Editing a helical minibinder against a molybdenum cofactor carrier

The target was a molybdenum cofactor carrier from Gammaproteobacteria, possibly a single domain of the protein, and the binder was a minibinder of 87 residues. Nothing here comes from a binding experiment: every structure and every outcome was computed.

Target sequence: MTLKILSGGQTGVDRAALDAAMNCGMPHGGWCPKERRAEFNTIIPKKYFLQETDSSDYAERTKLNVHDADATLIFANKKILQKSKGTLLTIQEAEKQHKPYLLIDLSAMTDAEFIKEWISKNKISILNIAGPRESQHPGIYKIVYEFLKKMFFELLKENSHVTLRAKL

Starting binder sequence: MSEKKEVKDGKYNPDLTEEIAENFREGTEEYIKEEGVSPSENEERAAEILAKSIYGTSFEELSEKQKRFIRALAAIAIEVYKELKKQ

Predicted complex (target, then binder):
Amino acid sequence: MTLKILSGGQTGVDRAALDAAMNCGMPHGGWCPKERRAEFNTIIPKKYFLQETDSSDYAERTKLNVHDADATLIFANKKILQKSKGTLLTIQEAEKQHKPYLLIDLSAMTDAEFIKEWISKNKISILNIAGPRESQHPGIYKIVYEFLKKMFFELLKENSHVTLRAKL
Amino acid sequence: MSEKKEVKDGKYNPDLTEEIAENFREGTEEYIKEEGVSPSENEERAAEILAKSIYGTSFEELSEKQKRFIRALAAIAIEVYKELKKQ
């Protein structure tokens, strides 16, 4: 079973998720603000296959990404949850829409097995990934990119064996 | 004045406001404390990581204005790392 990755295309976690999916040959997508806005007055590169909302407001694309996914994986810590309105909105939308979500504590990112079990248990085919932008936690892109790349590789290896047999 | 209007091709970097710099400093402190050791011990490495995260490309492919902005952020990251390393 192939996992599709969604994000809003913002710096930091959003960008790490899309890059990790692309590096692993996984499908990716998601919603981004009108005109492909990102922080620091930058434009999201066209290589990311994102759809623009009708609004420059980040909130609309967040709601749509939660809606379009089976579940949401969120990278954060207590400090980020206190100051990142976007990460808080993602949690609020998941709860409002009755969508599963899993919050990963950045200070304890040591084991992908829990996440892989969560994906399997919830039968997740489309996963939205959220977390802080680079300015809120400089260095977050690299940490999340390396973590997701490893986890995605493991998921693809395991799922290719299961997928081939389960067709039968 | 707290903000300066951008002058295209000028000497000023209006994209690095005092608020942005302070938020970036705070986030860097959290990152180093959470990870124990910053992977961006040198400015060139920090700049490459930031270029990919912020602009989606390598540092060398950036415009001169973009390079100045990224270097300024990288300098903040290195300064924070050095301060925390003393402790």
């Amino acid at each position: 079973m192939t996992l599709k990755i969604l994000s809003g295309g913002q710096t930091g976690v959003d960008r790490a998720a899309l890059d990790a999916a692309m590096n692993c040959g996984m499908p990716h997508g998601g919603w981004c603000p009108k005109e492909r806005r990102a922080e620091f007055n930058t434009i999201i590169p066209k290589k990311y296959f994102l759809q623009e909302t009708d609004s420059s407001d980040y909130a609309e694309r967040t709601k749509l990404n939660v809606h379009d996914a089976d579940a949401t994986l969120i990278f954060a810590n207590k400090k980020i949850l206190q100051k990142s309105k976007g990460t808080l909105l993602t949690i609020q939308e998941a709860e409002k829409q009755h969508k599963p979500y899993l919050l990963i504590d950045l200070s304890a990112m040591t084991d992908a097995e829990f996440i892989k079990e969560w994906i399997s248990k919830n039968k997740i085919s489309i996963l939205n990934i959220a977390g802080p932008r680079e300015s809120q936690h400089p260095g977050i892109y690299k940490i999340v990119y390396e973590f997701l790349k490893k986890m995605f590789f493991e998921l693809l290896k395991e799922n290719s064996h299961v997928t081939l047999r389960a067709k039968l | 004045m707290s903000e300066k209007k951008e002058v295209k091709d000028g000497k000023y970097n209006p994209d690095l406001t005092e608020e942005i710099a302070e938020n970036f400093r705070e986030g860097t402190e959290e990152y180093i404390k959470e990870e124990g050791v910053s992977p961006s011990e040198n400015e060139e490495r920090a700049a490459e990581i930031l270029a990919k995260s912020i602009y989606g490309t390598s540092f060398e492919e950036l415009s001169e204005k973009q390079k100045r902005f990224i270097r300024a952020l990288a300098a903040i990251a290195i300064e924070v790392y050095k301060e925390l390393k003393k402790q």

The starting design met the target mainly through its first two helices. On helix 1, Phe24 rested against target Ser135 and Pro138, Thr28 against Pro138, and Tyr31 along the loop from His137 to Gly139 and against Ile143. Binder Glu30 formed a salt bridge with target Lys79. On helix 2, Arg45 and Ile49 lay by target Lys142, Leu50 by Glu134 and Lys52 by Tyr141, while Ser53 hydrogen-bonded to Gly12, Arg15 and Glu134. Binder Ile54 joined Ile20 of helix 1 and Phe69 of helix 3 around target Phe40, and binder Tyr55 lay against target Thr42.

Each trial was made on, and compared with, the best design so far, called the reference. At first this was the starting design.

Trial 1, S53A, gave a large predicted loss. In the reference, binder Ser53 on helix 2 sat against target Glu134 and Tyr141. It hydrogen-bonded to Glu134 and the backbone of Gly12, and its own backbone bonded to Arg15. The alanine variant could not be placed reliably on the target. Alanine is essentially serine without the hydroxyl, so that small polar group probably helped to fix the helix in place. The edit was dropped.

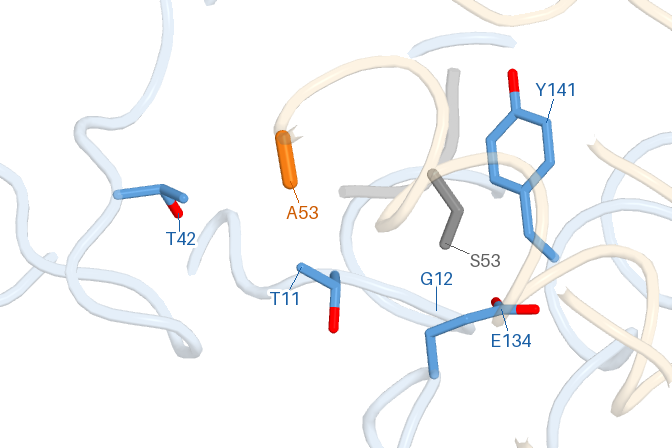
S53A laid onto the reference pose near target Gly12, Glu134 and Tyr141, with the old side chain in gray, the new one in orange and target residues in blue. Throughout, dashed lines are the polar contacts of just the one model drawn; the discussion ignores those that don't recur across predictions.

In trial 2, R45E was computed to be favorable. Binder Arg45, on helix 2, had held its positive charge close to that of target Lys142, and glutamate formed a salt bridge with the same lysine. Turning a repulsion into an attraction is the likely reason, and it evidently outweighed the loss of a contact between binder Tyr31 and target Pro138. This variant became the reference.

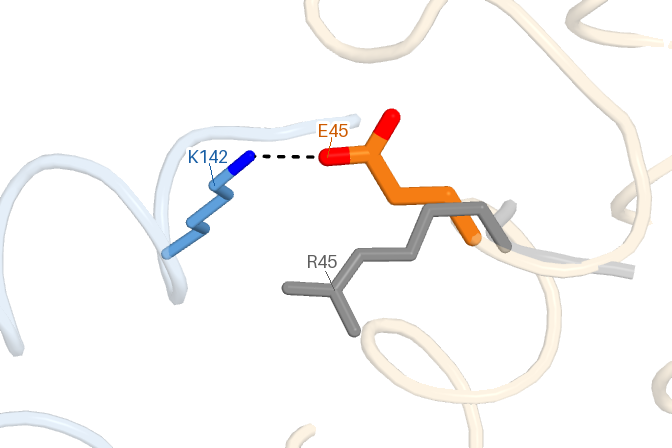
R45E beside target Lys142.

Trial 3 made the edit E30L, and computed binding stayed about level. In the current reference, binder Glu30 on helix 1 no longer bridged to target Lys79 and only grazed Lys83. Leucine brushed both lysines, and elsewhere binder Pro14 came against target Phe40. The glutamate seemed to be contributing little, and leucine found little to grip. The reference was kept.

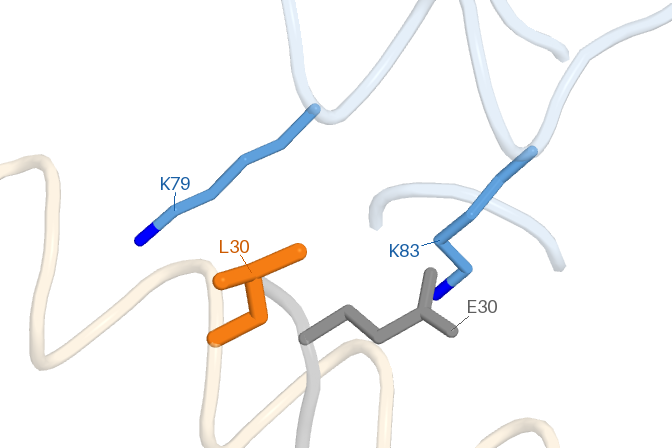
E30L with target Lys79 and Lys83.

With S53N, in trial 4, computed binding went down sharply. The serine's hydrogen bonds to target Gly12, Arg15 and Glu134 gave way to a complex too uncertain to interpret. Asparagine can also donate and accept hydrogen bonds, but it is bulkier and holds its polar atoms farther from the backbone. Taken with the alanine result, this suggested that the site needed both a polar group and a very short side chain. Ser53 stayed.

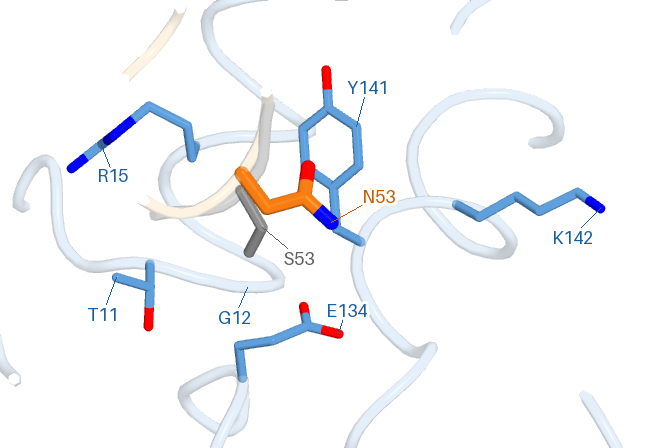
S53N laid onto the reference pose among target Gly12, Arg15, Glu134 and Tyr141.

Trial 5, E30A, was computed to be roughly neutral. A glancing contact between the binder's glutamate and target Lys83 became an equally faint one between alanine and Lys79. Acidic, large nonpolar and small side chains had now fared alike here, as would be expected at the rim of an interface. The edit was not carried forward.

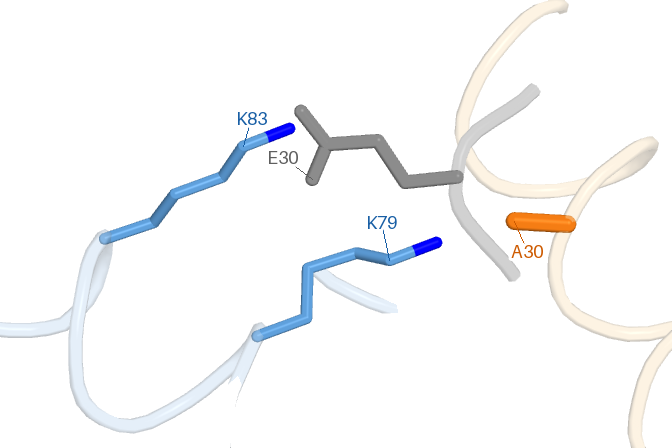
E30A with target Lys79 and Lys83.

In trial 6, I54D was computed to be strongly unfavorable. Binder Ile54, beside Ser53 on helix 2, had nestled against target Thr11 and Phe40 while its backbone hydrogen-bonded to Arg15. With aspartate, no dependable binding arrangement emerged. A short, charged side chain offers little nonpolar surface to a phenyl ring and is costly to take out of water, which may account for the result. The reference did not change.

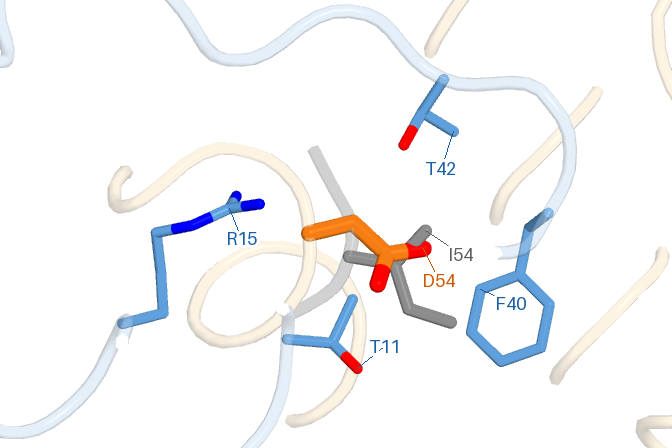
I54D near target Thr11, Arg15, Phe40 and Thr42.

Trial 7 combined G27I, T28V, E30Y and I54T, for a large predicted loss. The first three positions lay on binder helix 1 and had made only light contact: Gly27 with target Gln136, His137 and Pro138, Thr28 with Pro138, and Glu30 with Lys83. Ile54 had the firmer seat against target Thr11 and Phe40. The variant's position on the target was uncertain, and the loss could not be assigned to any one edit. All four were discarded.

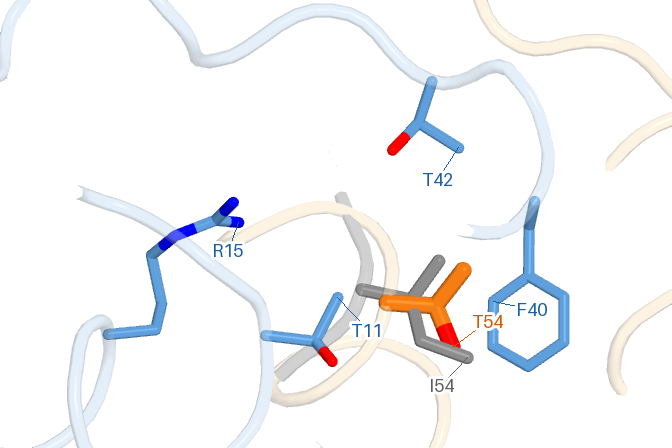
I54T, one of this trial's edits, laid onto the reference pose near target Thr11, Arg15 and Phe40.

Trial 8 tried I54M alone, and computed binding fell steeply. Isoleucine's contacts with target Thr11, Phe40 and Arg15 had no trustworthy counterpart in the variant. Methionine is nonpolar and similar in size, so hydrophobic character was apparently not enough. Its flexible, unbranched chain may have supported Phe40 less well, though the contacts could not establish this. Isoleucine was retained.

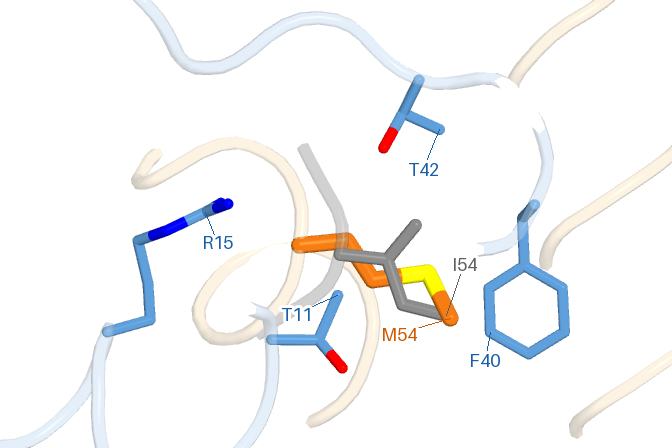
I54M laid onto the reference pose near target Thr11, Arg15 and Phe40.

Trial 9, Y31F, brought a predicted gain. In this reference, binder Tyr31 on helix 1 leaned on target Ile143. Phenylalanine kept that contact and also lay against His137 and Gly139, while binder Glu35 came against target Leu106. The tyrosine hydroxyl had shown no hydrogen bond to the target, and removing it plausibly let the ring settle closer to the loop. The edit entered the reference.

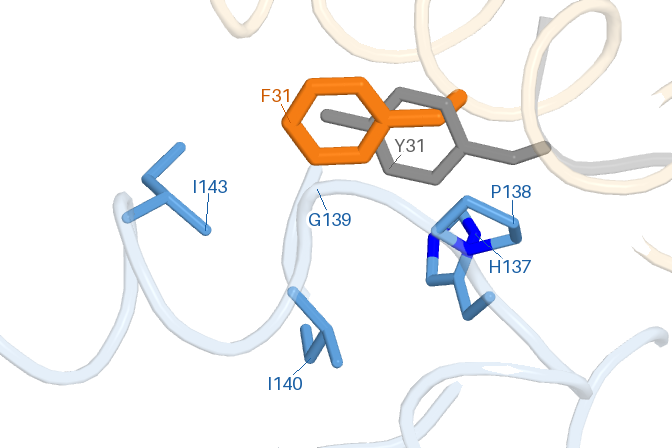
Y31F with target His137, Pro138, Gly139, Ile140 and Ile143.

Computed binding went up with I49V in trial 10. Both isoleucine and valine at this helix 2 position lay against target Lys142, whose hydrocarbon stem can partner a nonpolar side chain. Elsewhere, binder Tyr12 lost contact with target Asn41. Valine is one carbon smaller and may have fitted more easily, but the contacts did not explain the gain. Val49 was carried forward.

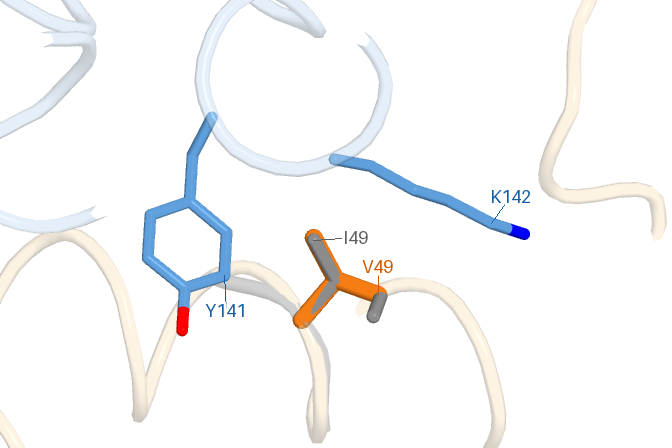
I49V beside target Tyr141 and Lys142.

Trial 11 made I20Q, E35T, L50Y and K52R together, and the set was computed to be favorable. On binder helix 1, Gln20 took over isoleucine's contact with target Phe40, and Thr35 sat against Leu106, which the glutamate had by then only skimmed. On helix 2, Tyr50 lay against target Glu134 as leucine had, and Arg52 against Tyr141 as lysine had.

Beyond the edited positions, binder Phe24 gained contact with target Ser135, Thr28 with Pro138, and Glu34 hydrogen-bonded to His137, while a backbone hydrogen bond from binder Pro39 to target Lys142 disappeared. These shifts suggested a closer seating of helix 1, though no single edit could be credited. All four passed into the reference.

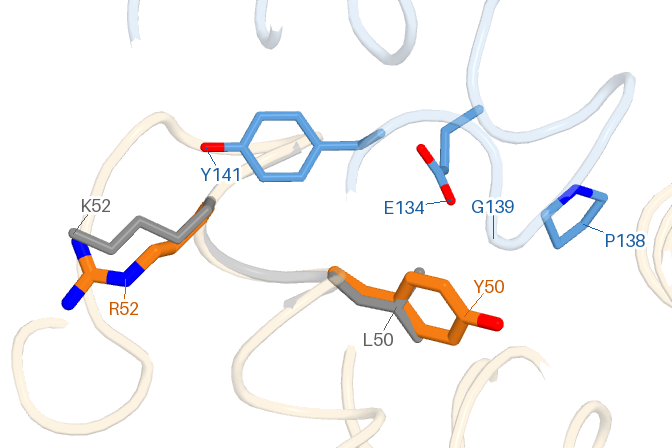
K52R and L50Y with target Glu134, Pro138, Gly139 and Tyr141.

In trial 12, F69Y was computed to be unfavorable. The ring on binder helix 3 met target Phe40 with or without the hydroxyl, and the contacts that changed were on helix 1. Binder Phe24 parted from target Ser135, Phe31 parted from His137, and Glu34 lost its hydrogen bond to that histidine. Making room for the hydroxyl may have nudged the binder's helices without earning a new bond to the target. Phe69 stayed.

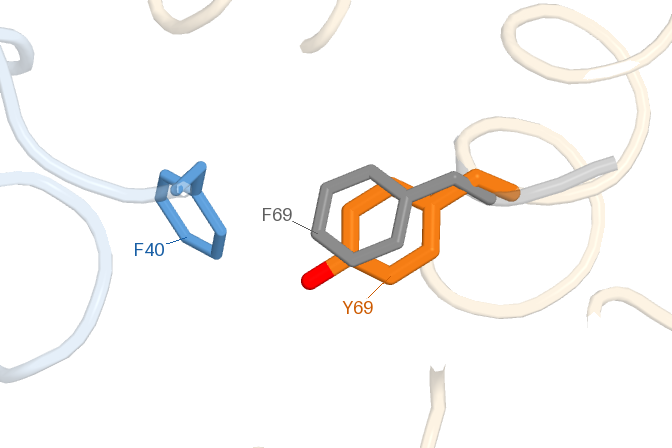
F69Y against target Phe40.

Trial 13, I54S, produced a large predicted loss. The binder's serine made a backbone hydrogen bond to target Thr42, but isoleucine's contacts with Thr11 and Phe40 were gone, as was its backbone bond to Arg15. Like aspartate, serine was probably too short and polar to fill this space. The edit was set aside.

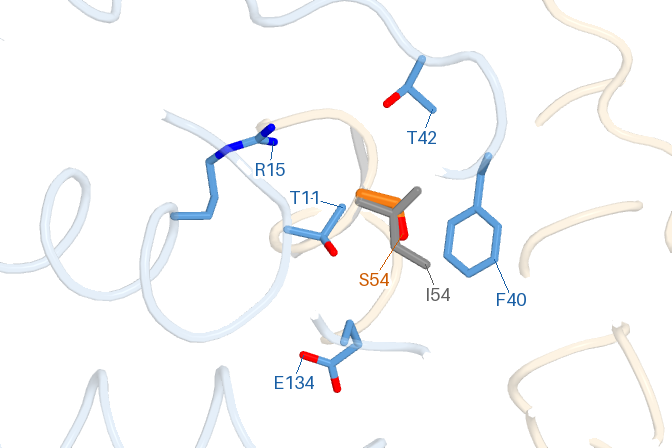
I54S with target Thr11, Arg15, Phe40 and Thr42.

G27I on its own, in trial 14, sent computed binding far down. Binder Gly27 had lain lightly over target Gln136, His137 and Pro138. Isoleucine pressed on Pro138, but binder Phe24 lost target Ser135 and Glu34 lost its hydrogen bond to His137. The new side chain seemed to act as a wedge where glycine had let helix 1 approach the loop. It may also have contributed to the loss in trial 7, although that reference differed. Glycine was kept.

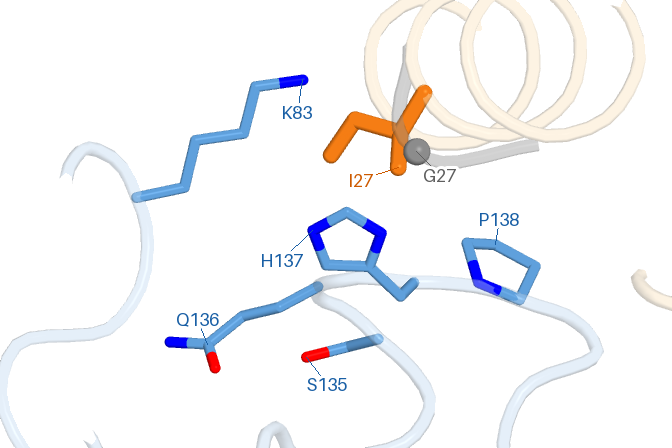
G27I facing target Ser135, Gln136, His137 and Pro138.

Trial 15, Y55T, left computed binding essentially unchanged. Binder Tyr55 on helix 2 had rested on target Thr42, whereas threonine only just reached Arg15 and Pro45. The neighboring binder Ile54 gained a contact with target Glu134. Either the tyrosine ring added little or this small adjustment made up for it. The reference stood.

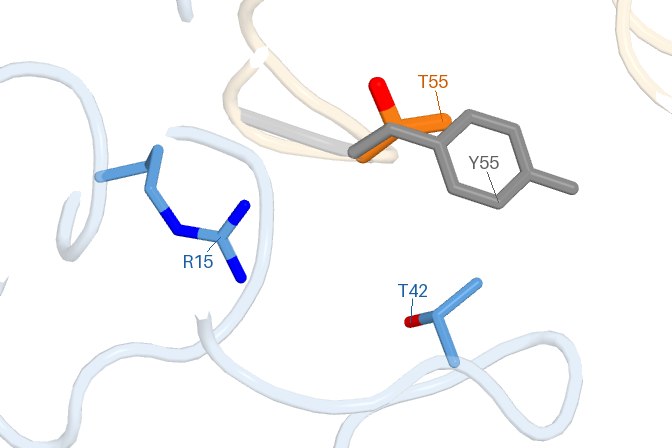
Y55T with target Arg15 and Thr42.

For F24A, in trial 16, the predicted loss was large. The ring of binder Phe24 on helix 1 had covered target Ser135 and Pro138, and alanine kept only a faint contact with the proline. Aromatic rings pair well with proline, and removing this one probably left a gap in the interface. The edit was not adopted.

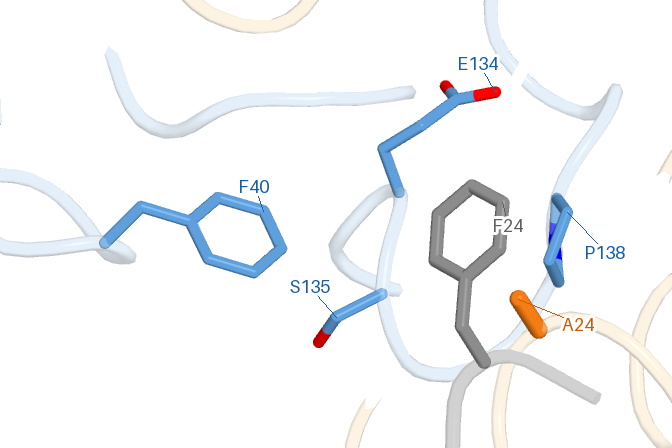
F24A near target Phe40, Glu134, Ser135 and Pro138.

Trial 17, I54Y, gave neither a clear predicted gain nor a clear loss. Tyrosine preserved isoleucine's contacts with target Thr11 and Phe40 and the backbone hydrogen bond to Arg15. It also reached Glu39 and Glu134 and hydrogen-bonded to Glu39 and the backbone of Ser135. The cost of burying its hydroxyl may have offset these additions. Given the results with aspartate, serine and methionine, the position seemed to suit a bulky, fairly rigid side chain. Ile54 remained.

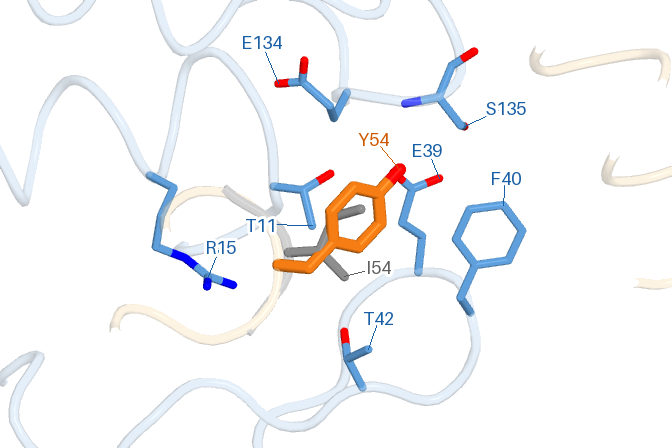
I54Y with target Thr11, Arg15, Glu39, Phe40, Glu134 and Ser135.

The best design overall was the reference from trial 11, carrying I20Q, Y31F, E35T, R45E, I49V, L50Y and K52R. Its computed binding was far better than that of the starting design, and its interface was predicted with confidence.

Final binder sequence: MSEKKEVKDGKYNPDLTEEQAENFREGTEEFIKETGVSPSENEEEAAEVYARSIYGTSFEELSEKQKRFIRALAAIAIEVYKELKKQ

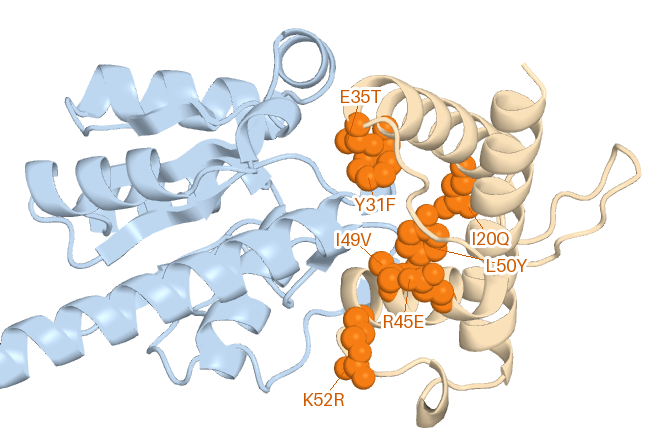
The whole final complex, with the target in pale blue, the binder in pale orange and side chains that differ from the start as orange spheres.

Against this target, the predictions favored a binder anchored by positions 53 and 54 of helix 2. Position 53 called for serine's short reach and hydroxyl among target Gly12, Arg15 and Glu134. Position 54 called for a bulky, shape-holding side chain, isoleucine or tyrosine, against target Thr11 and Phe40, with phenylalanine at binder position 69 also meeting Phe40. Along the target stretch from Ser135 to Ile143, they favored phenylalanine at binder positions 24 and 31, with glycine at 27 to let helix 1 lie close.

Near target Lys142, the predictions preferred valine at binder position 49 and glutamate over arginine at 45, although that salt bridge was not evident in the final complex. Binder Gln20, Thr35, Tyr50 and Arg52 were supported only as a group. Positions 30 and 55 tolerated the changes tried alone, even though Glu30 bridged to target Lys83 in the final model. The features the predictions argued against were a positive charge at 45, alanine or asparagine at 53, short polar side chains or methionine at 54, added bulk at 27, loss of the ring at 24, and a hydroxyl on the rings at 31 and 69.